Nanobody swaps against an IstB-like ATP-binding domain protein

The nanobody covers a patch of helices, a strand and nearby loops on an IstB-like ATP-binding domain-containing protein from Micromonospora. This surface mixes hydrophobic side chains, charged groups and exposed backbone. Every structure and effect on binding here is computed from a prediction of the interface, not measured.

Target sequence: MDIRNNDLGDLAREVMARHGIDPTTVPPRPAFNLADHLTEQAEATLAMLLPPRFRKADADLPQVREWVRRYLANPADCPGLLLLGPVGTGKSHAAFGALRRVVLESARRCRRMTYTVTSHPDFNAAMRPQPDDQHLRALADFQTVDLLVFDDLGAGKSSDWTEDTLYRLIDTRWANQLPTIATTNLDAQTLRDVVDERVVSRLSTSMQIGLKGTDRRRGVDQ

Starting nanobody: QVQLVESGGGLVQAGGSLRLSCAASGFTFSTYDMHWYRQAPGKEREWVAAILARDGSAHYADSVKGRFTISRDNAKNTVYLQMNSLKPEDTAVYYCNVYLITPSGVFRDYWGQGTQVTVSA

Computed backbone of the complex, before any changes:
Amino acid sequence: MDIRNNDLGDLAREVMARHGIDPTTVPPRPAFNLADHLTEQAEATLAMLLPPRFRKADADLPQVREWVRRYLANPADCPGLLLLGPVGTGKSHAAFGALRRVVLESARRCRRMTYTVTSHPDFNAAMRPQPDDQHLRALADFQTVDLLVFDDLGAGKSSDWTEDTLYRLIDTRWANQLPTIATTNLDAQTLRDVVDERVVSRLSTSMQIGLKGTDRRRGVDQ
Amino acid sequence: QVQLVESGGGLVQAGGSLRLSCAASGFTFSTYDMHWYRQAPGKEREWVAAILARDGSAHYADSVKGRFTISRDNAKNTVYLQMNSLKPEDTAVYYCNVYLITPSGVFRDYWGQGTQVTVSA
Repeated sequence: MDIRNNDLGDLAREVMARHGIDPTTVPPRPAFNLADHLTEQAEATLAMLLPPRFRKADADLPQVREWVRRYLANPADCPGLLLLGPVGTGKSHAAFGALRRVVLESARRCRRMTYTVTSHPDFNAAMRPQPDDQHLRALADFQTVDLLVFDDLGAGKSSDWTEDTLYRLIDTRWANQLPTIATTNLDAQTLRDVVDERVVSRLSTSMQIGLKGTDRRRGVDQ
Repeated sequence: QVQLVESGGGLVQAGGSLRLSCAASGFTFSTYDMHWYRQAPGKEREWVAAILARDGSAHYADSVKGRFTISRDNAKNTVYLQMNSLKPEDTAVYYCNVYLITPSGVFRDYWGQGTQVTVSA
């Protein structure tokens, strides 16, 4: 499909000709391209959504690039992505980089997708009951976007209510084959102690990447 | 809360004209690009036209260029598609579309219910 805005270009040529300017010496305005427009829009929306530190994040690790390839090939057949490691090991960079690459490549293919980012503390805050039921709409949004980044899993205050709400999110996404990218500073054992066992069970089918100390053991059969 | 309601579809003979309207609510209309898509029986939804919020420019798929005109009225929160010189291959359900951020921080496509356009030979 090819979109052109020739009306403005034609007007400009007519004005130049009336004033004795040779329009063949003025470069034509680039034709509109939907893929380029959607990509530019995606860059802008990612910049609004991502924290400033991660606006240029990229899928630098080979295992993350492989996950991106699988997602782009068939999202419904793509596992979640779980990034584990201590503070400062690049988990959020990798998570936001994966999101960014998927969104931009989809836009280049003229396909828009739904997506968002949250963190465990921000999710808990968003789920607090609101007079206009905004929390229910937010939960529905998180449950249904094509791709969700859930940063800092295991952080924030825990209660029976917050654990049940997280389970509902993760279980719904798992059941509907919607991949979740999650990061955690906790090791796998501590995560099982802090987060509802049902959530851990759903996340166990994710591609798991450990940063700084468990880099390749889970990725050998890729 | 975001709502897009298409109207103006119908049955028309080849060479005829129709004007589609899409009434929008639940978002700040003037700040978002508006699109028309269509879906013919047995085919994937295809892009038809866009009108950009940034500069008001209108853009069209090659199959409709010169025959269709997209416009918007920001005071009425309405986008239009004037369809002239209609052909049987224009037969489809026409959808209004916006891509925007929800209060929960989700970027999402919104679609109207669609309006049927049927062009008889």

Numbering runs sequentially along each chain, not by an antibody scheme. Initially, the binder's CDR1, CDR2 and framework Trp47 cover target Phe32, Leu34 and His37. CDR3 follows the target from Arg112 to Thr116 and reaches the neighbouring helices. Each design modifies the incumbent, the best so far, and is compared with it.

1. The swaps p.Ala58Thr and p.Asp109Phe are together predicted to be harmful. Binder position 58 makes no lasting contact either way. In CDR3, Phe109 lies against target Arg112, Met113 and Thr114 but gives up the aspartate's salt bridge to Arg112. That loss may outweigh both the packing and a new hydrogen bond from binder Tyr37 to the arginine.

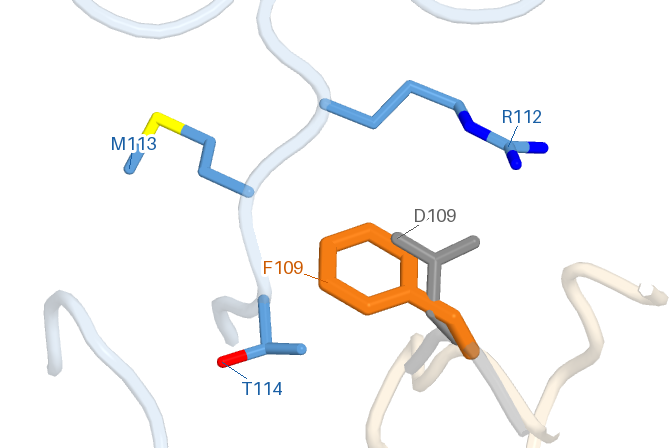
The p.Asp109Phe swap, old side chain gray and new orange, with target Arg112, Met113 and Thr114 in blue. Only one of the repeated predictions is pictured each time, with dashes for its possible hydrogen bonds; the text counts only contacts that most of the models share.

2. With p.Asp33Asn and p.Arg108Pro, the design scores far below the incumbent and has no reliable pose. Previously, binder Asp33 hydrogen-bonds to target His37, while binder Arg108 forms a salt bridge with Asp141 and a hydrogen bond with Thr144. Proline cannot replace those bonds and may distort CDR3, though neither swap is tested alone.

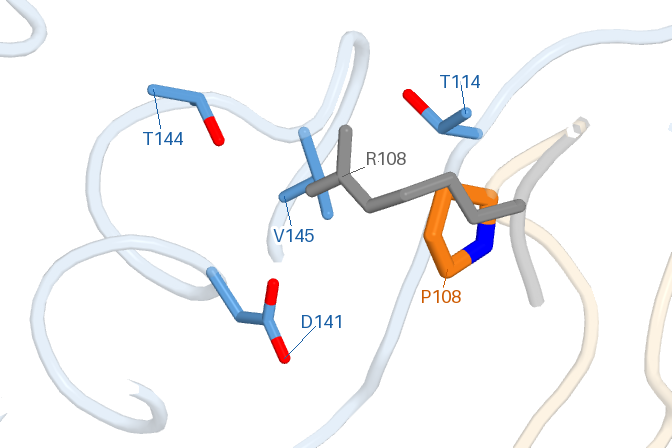
The p.Arg108Pro swap laid onto the earlier pose, with target Thr114, Asp141, Thr144 and Val145.

3. Combining p.Asn97Tyr and p.Ile101Leu is predicted to be helpful, and both are kept. Binder position 97 trades a hydrogen bond to target Arg112 for ring packing, which suits arginine's flat, charged end. Binder Leu101 grazes target Met48, where isoleucine has no stable contact. The pair succeeds even though binder Asp109 loses its salt bridge.

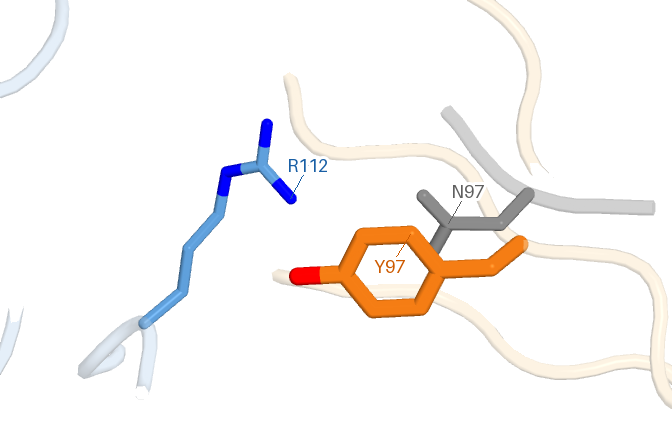
The p.Asn97Tyr swap beside target Arg112.

4. The p.Tyr99Asn design is predicted to bind far more weakly. Binder Tyr99 rests against target Arg112 and hydrogen-bonds to the Met113 backbone, whereas asparagine only brushes Arg4 and Arg112. The pose moves and CDR3 loses contacts with target Leu49, Thr116 and Phe142, suggesting that tyrosine braces the loop in this incumbent.

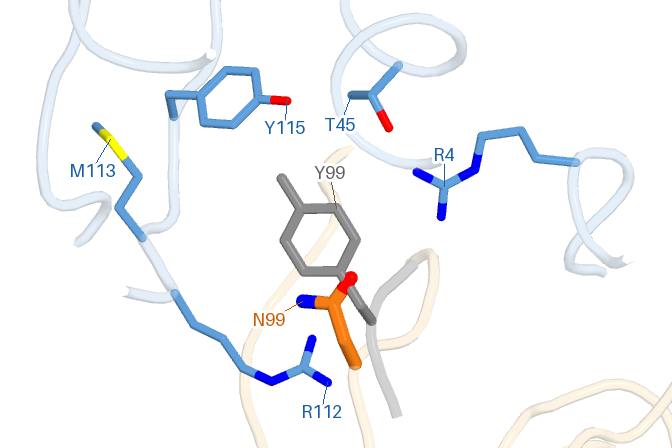
The p.Tyr99Asn swap with target Arg4, Thr45, Arg112, Met113 and Tyr115.

5. The swap p.Gly105Leu is predicted to be harmless, scoring about level, and the incumbent stays. Both residues hydrogen-bond to target Thr116 through their backbone, which probably explains why the added side chain matters little.

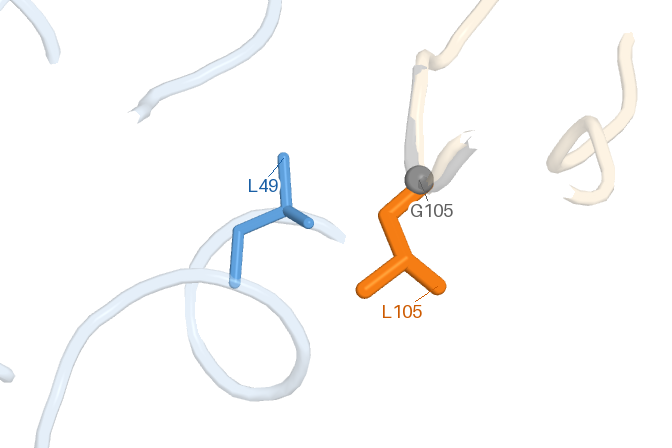
The p.Gly105Leu swap with target Leu49.

6. With p.Tyr97Asp, the design scores below the incumbent. Ring packing on target Arg112 gives way to salt bridges from binder Asp97 and Asp109, while binder Val106 leaves target Phe142. Charged groups must shed water to pair, so these bridges may be worth less than the ring.

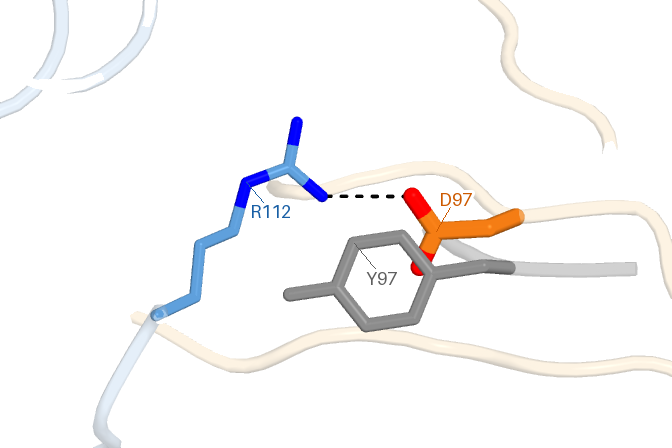
The p.Tyr97Asp swap beside target Arg112.

7. The p.Phe107Met design is predicted to bind more tightly and becomes the incumbent. Methionine retains packing and backbone pairing with target Tyr115 but drops phenylalanine's contacts with Thr45, Met48 and Leu49. The binder shifts, and its Thr102 and Ser104 lose hydrogen bonds to target Asp141. A flexible side chain may settle more easily, but the contacts do not explain the gain.

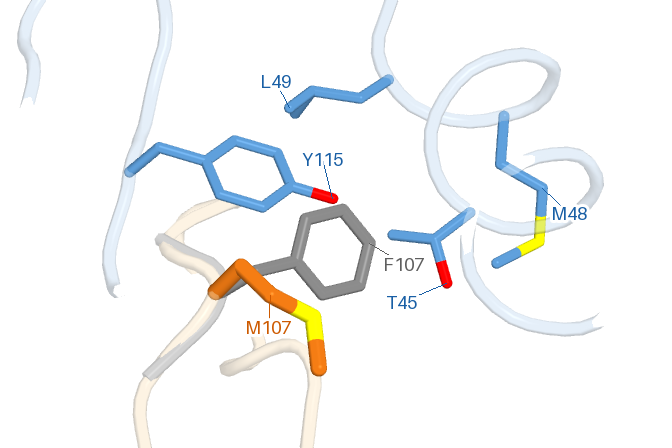
The p.Phe107Met swap among target Thr45, Met48, Leu49 and Tyr115.

8. Together, p.Leu52Lys and p.Tyr99Gly score far below the incumbent. In an altered pose, binder position 52 exchanges packing on target His37 for a salt bridge to Glu40. Binder Gly99 bonds to target Gln41 through its backbone but lacks tyrosine's hold on Arg112 and Met113. Lost packing at either site could be responsible.

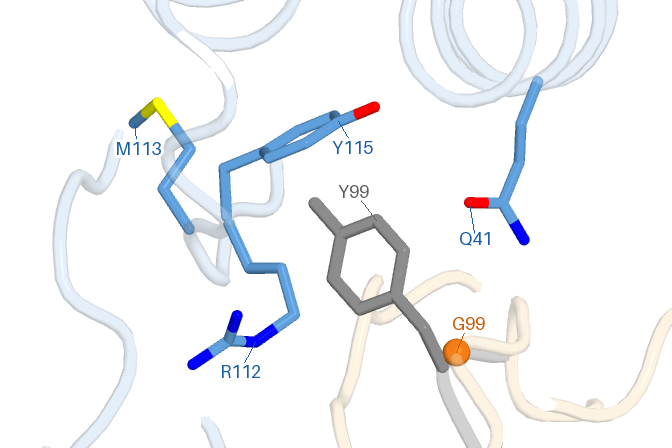
The p.Tyr99Gly swap with target Gln41, Arg112, Met113 and Tyr115.

9. In CDR1, p.Asp33Leu is predicted to be harmful. Aspartate hydrogen-bonds to target His37 and Gln41, while leucine only leans on His37. As the pose changes, binder Trp47 parts from target Leu34, and binder Leu52 from His37. This polar spot on the helix appears to prefer a hydrogen-bonding partner.

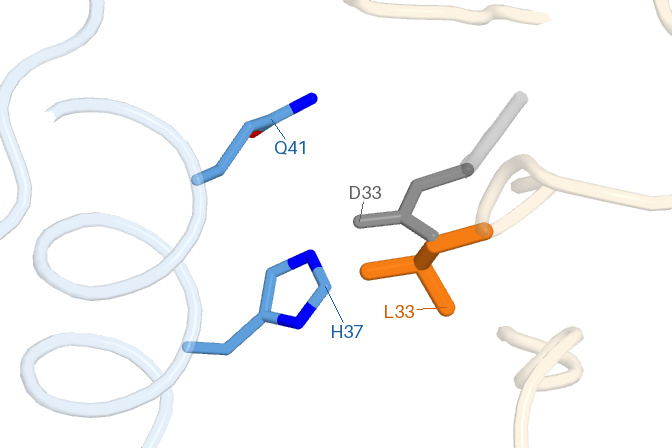
The p.Asp33Leu swap facing target His37 and Gln41.

10. Pairing p.His59Trp with the reversion p.Met107Phe is predicted to be very harmful, and no dependable pose emerges. In the incumbent, binder His59 meets target Phe32 and binder Met107 meets Tyr115. Earlier designs accommodate Phe107, so the bulky tryptophan or the combination is the likelier cause.

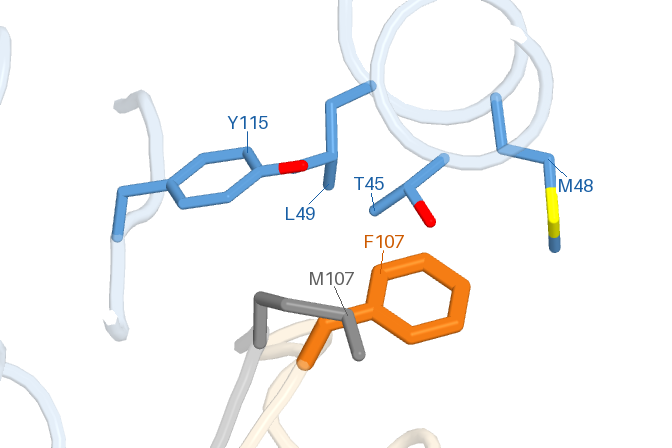
The p.Met107Phe swap with target Thr45, Met48, Leu49 and Tyr115.

11. Carrying p.Leu52Phe in CDR2, the nanobody is predicted to bind more weakly. The ring keeps leucine's contact with target His37 and adds Phe32, but the binder moves. The extra bulk may compromise the fit elsewhere.

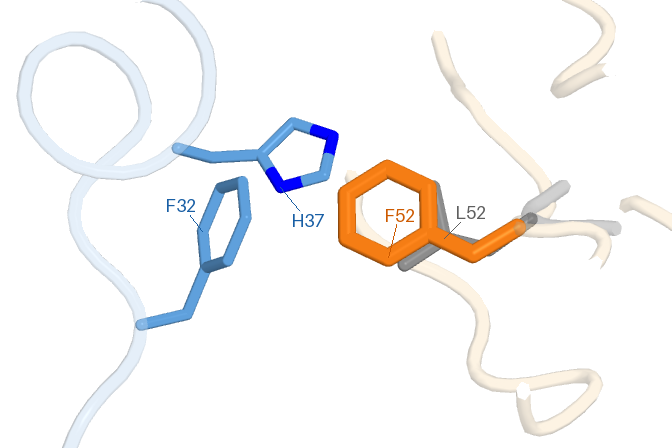
The p.Leu52Phe swap beside target Phe32 and His37.

12. The swap p.Val106Thr scores above the incumbent and is carried forward. Valine sits against target Thr116 and Asp141. Threonine, similar in shape, keeps the Asp141 contact and hydrogen-bonds to Thr116, a plausible source of the gain. In the adjusted pose, binder Leu101 reaches target Leu49 and binder Ser104 bonds to Asp141 again.

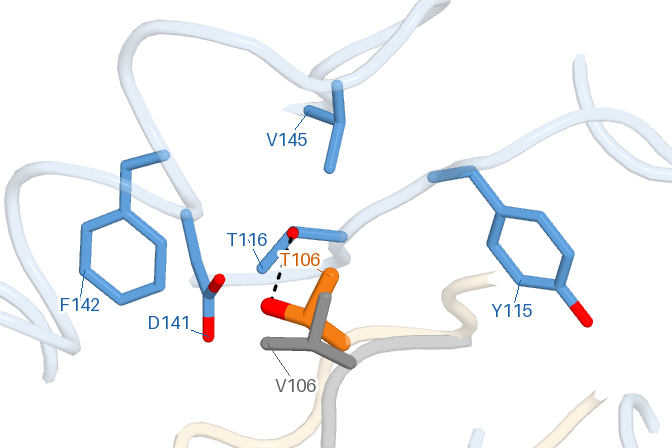
The p.Val106Thr swap with target Tyr115, Thr116, Asp141, Phe142 and Val145.

13. The p.Tyr97Ile design is predicted to bind more weakly. Tyrosine lies against target Arg112, whereas isoleucine finds no consistent partner. Taken with design 6, this suggests that neither hydrophobicity nor charge substitutes for the ring's reach and flat face.

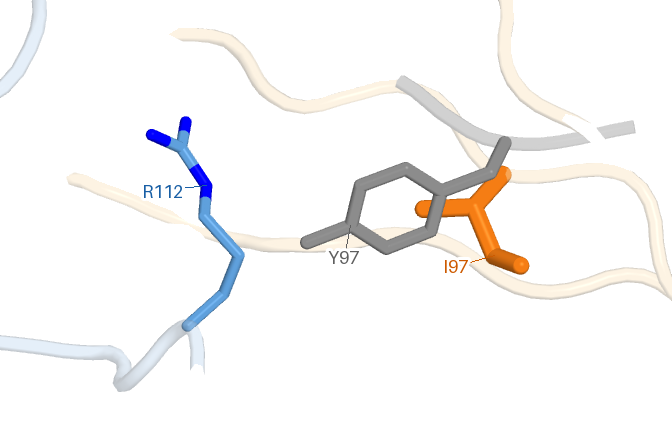
The p.Tyr97Ile swap with target Arg112.

14. Together, p.Tyr99Asn and p.Leu100Phe are predicted to be helpful, and both are kept. Binder Asn99 loses the bond to target Met113 and only skims Arg112, while position 100 has no persistent contact before or after. Binder His35, Tyr37 and Tyr97 gain hydrogen bonds to Arg112, perhaps using room that Tyr99 vacates, although Leu101 and Ser104 lose their contacts gained in design 12. The contrast with design 4 could reflect Phe100, the intervening swaps at 106 and 107, or both.

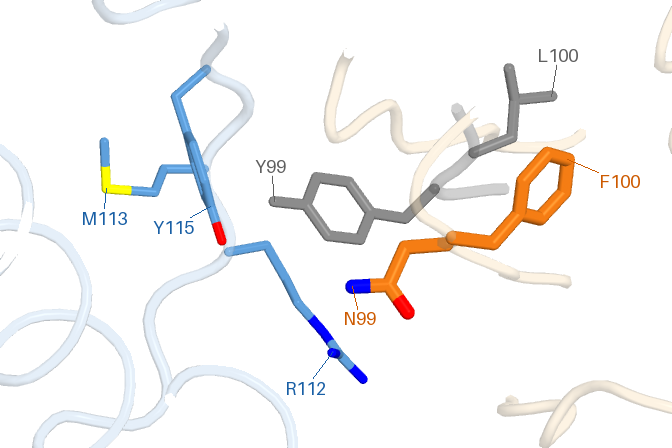
The p.Tyr99Asn and p.Leu100Phe swaps with target Arg112, Met113 and Tyr115.

Design 14 is the best overall, scoring far above the start with a confidently predicted interface. It carries p.Asn97Tyr, p.Tyr99Asn, p.Leu100Phe, p.Ile101Leu, p.Val106Thr and p.Phe107Met, all in CDR3.

Final nanobody: QVQLVESGGGLVQAGGSLRLSCAASGFTFSTYDMHWYRQAPGKEREWVAAILARDGSAHYADSVKGRFTISRDNAKNTVYLQMNSLKPEDTAVYYCYVNFLTPSGTMRDYWGQGTQVTVSA

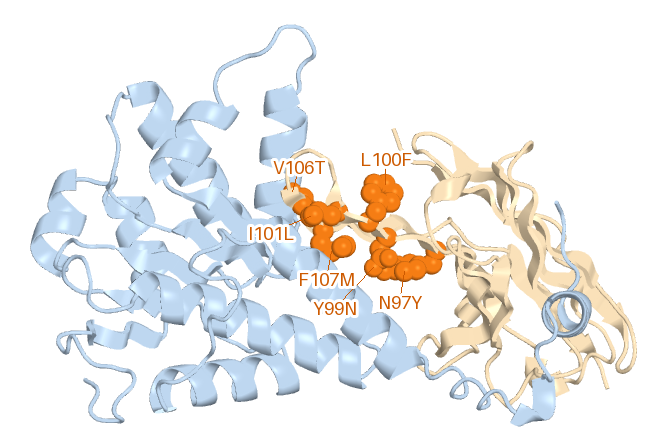
The whole final complex, target pale blue and binder pale orange, with side chains that differ from the start as orange spheres.

The predictions favor a CDR3 that follows the target strand, with backbone bonds from binder positions 105 and 107, a small hydroxyl side chain at 106 for target Thr116, and methionine at 107 against Tyr115. Binder Leu101 covers target Thr45 and Met48, and binder Arg108 pairs with Asp141. Target Arg112 is best served by tyrosine at binder position 97 and hydrogen bonds from binder His35 and Tyr37. Around target Phe32 to Gln41, the favored binder keeps polar Asp33, modestly sized Leu52, and the rings of Trp47 and His59.

The predictions disfavor leucine at binder position 33, phenylalanine at 52, and aspartate or isoleucine at 97. Pro108, Trp59, Lys52 and Phe109 are suspect, though each appears only in a paired swap. Shrinking Tyr99 is favored only as asparagine alongside Phe100, Thr106 and Met107, and added contacts or salt bridges alone do not ensure tighter predicted binding.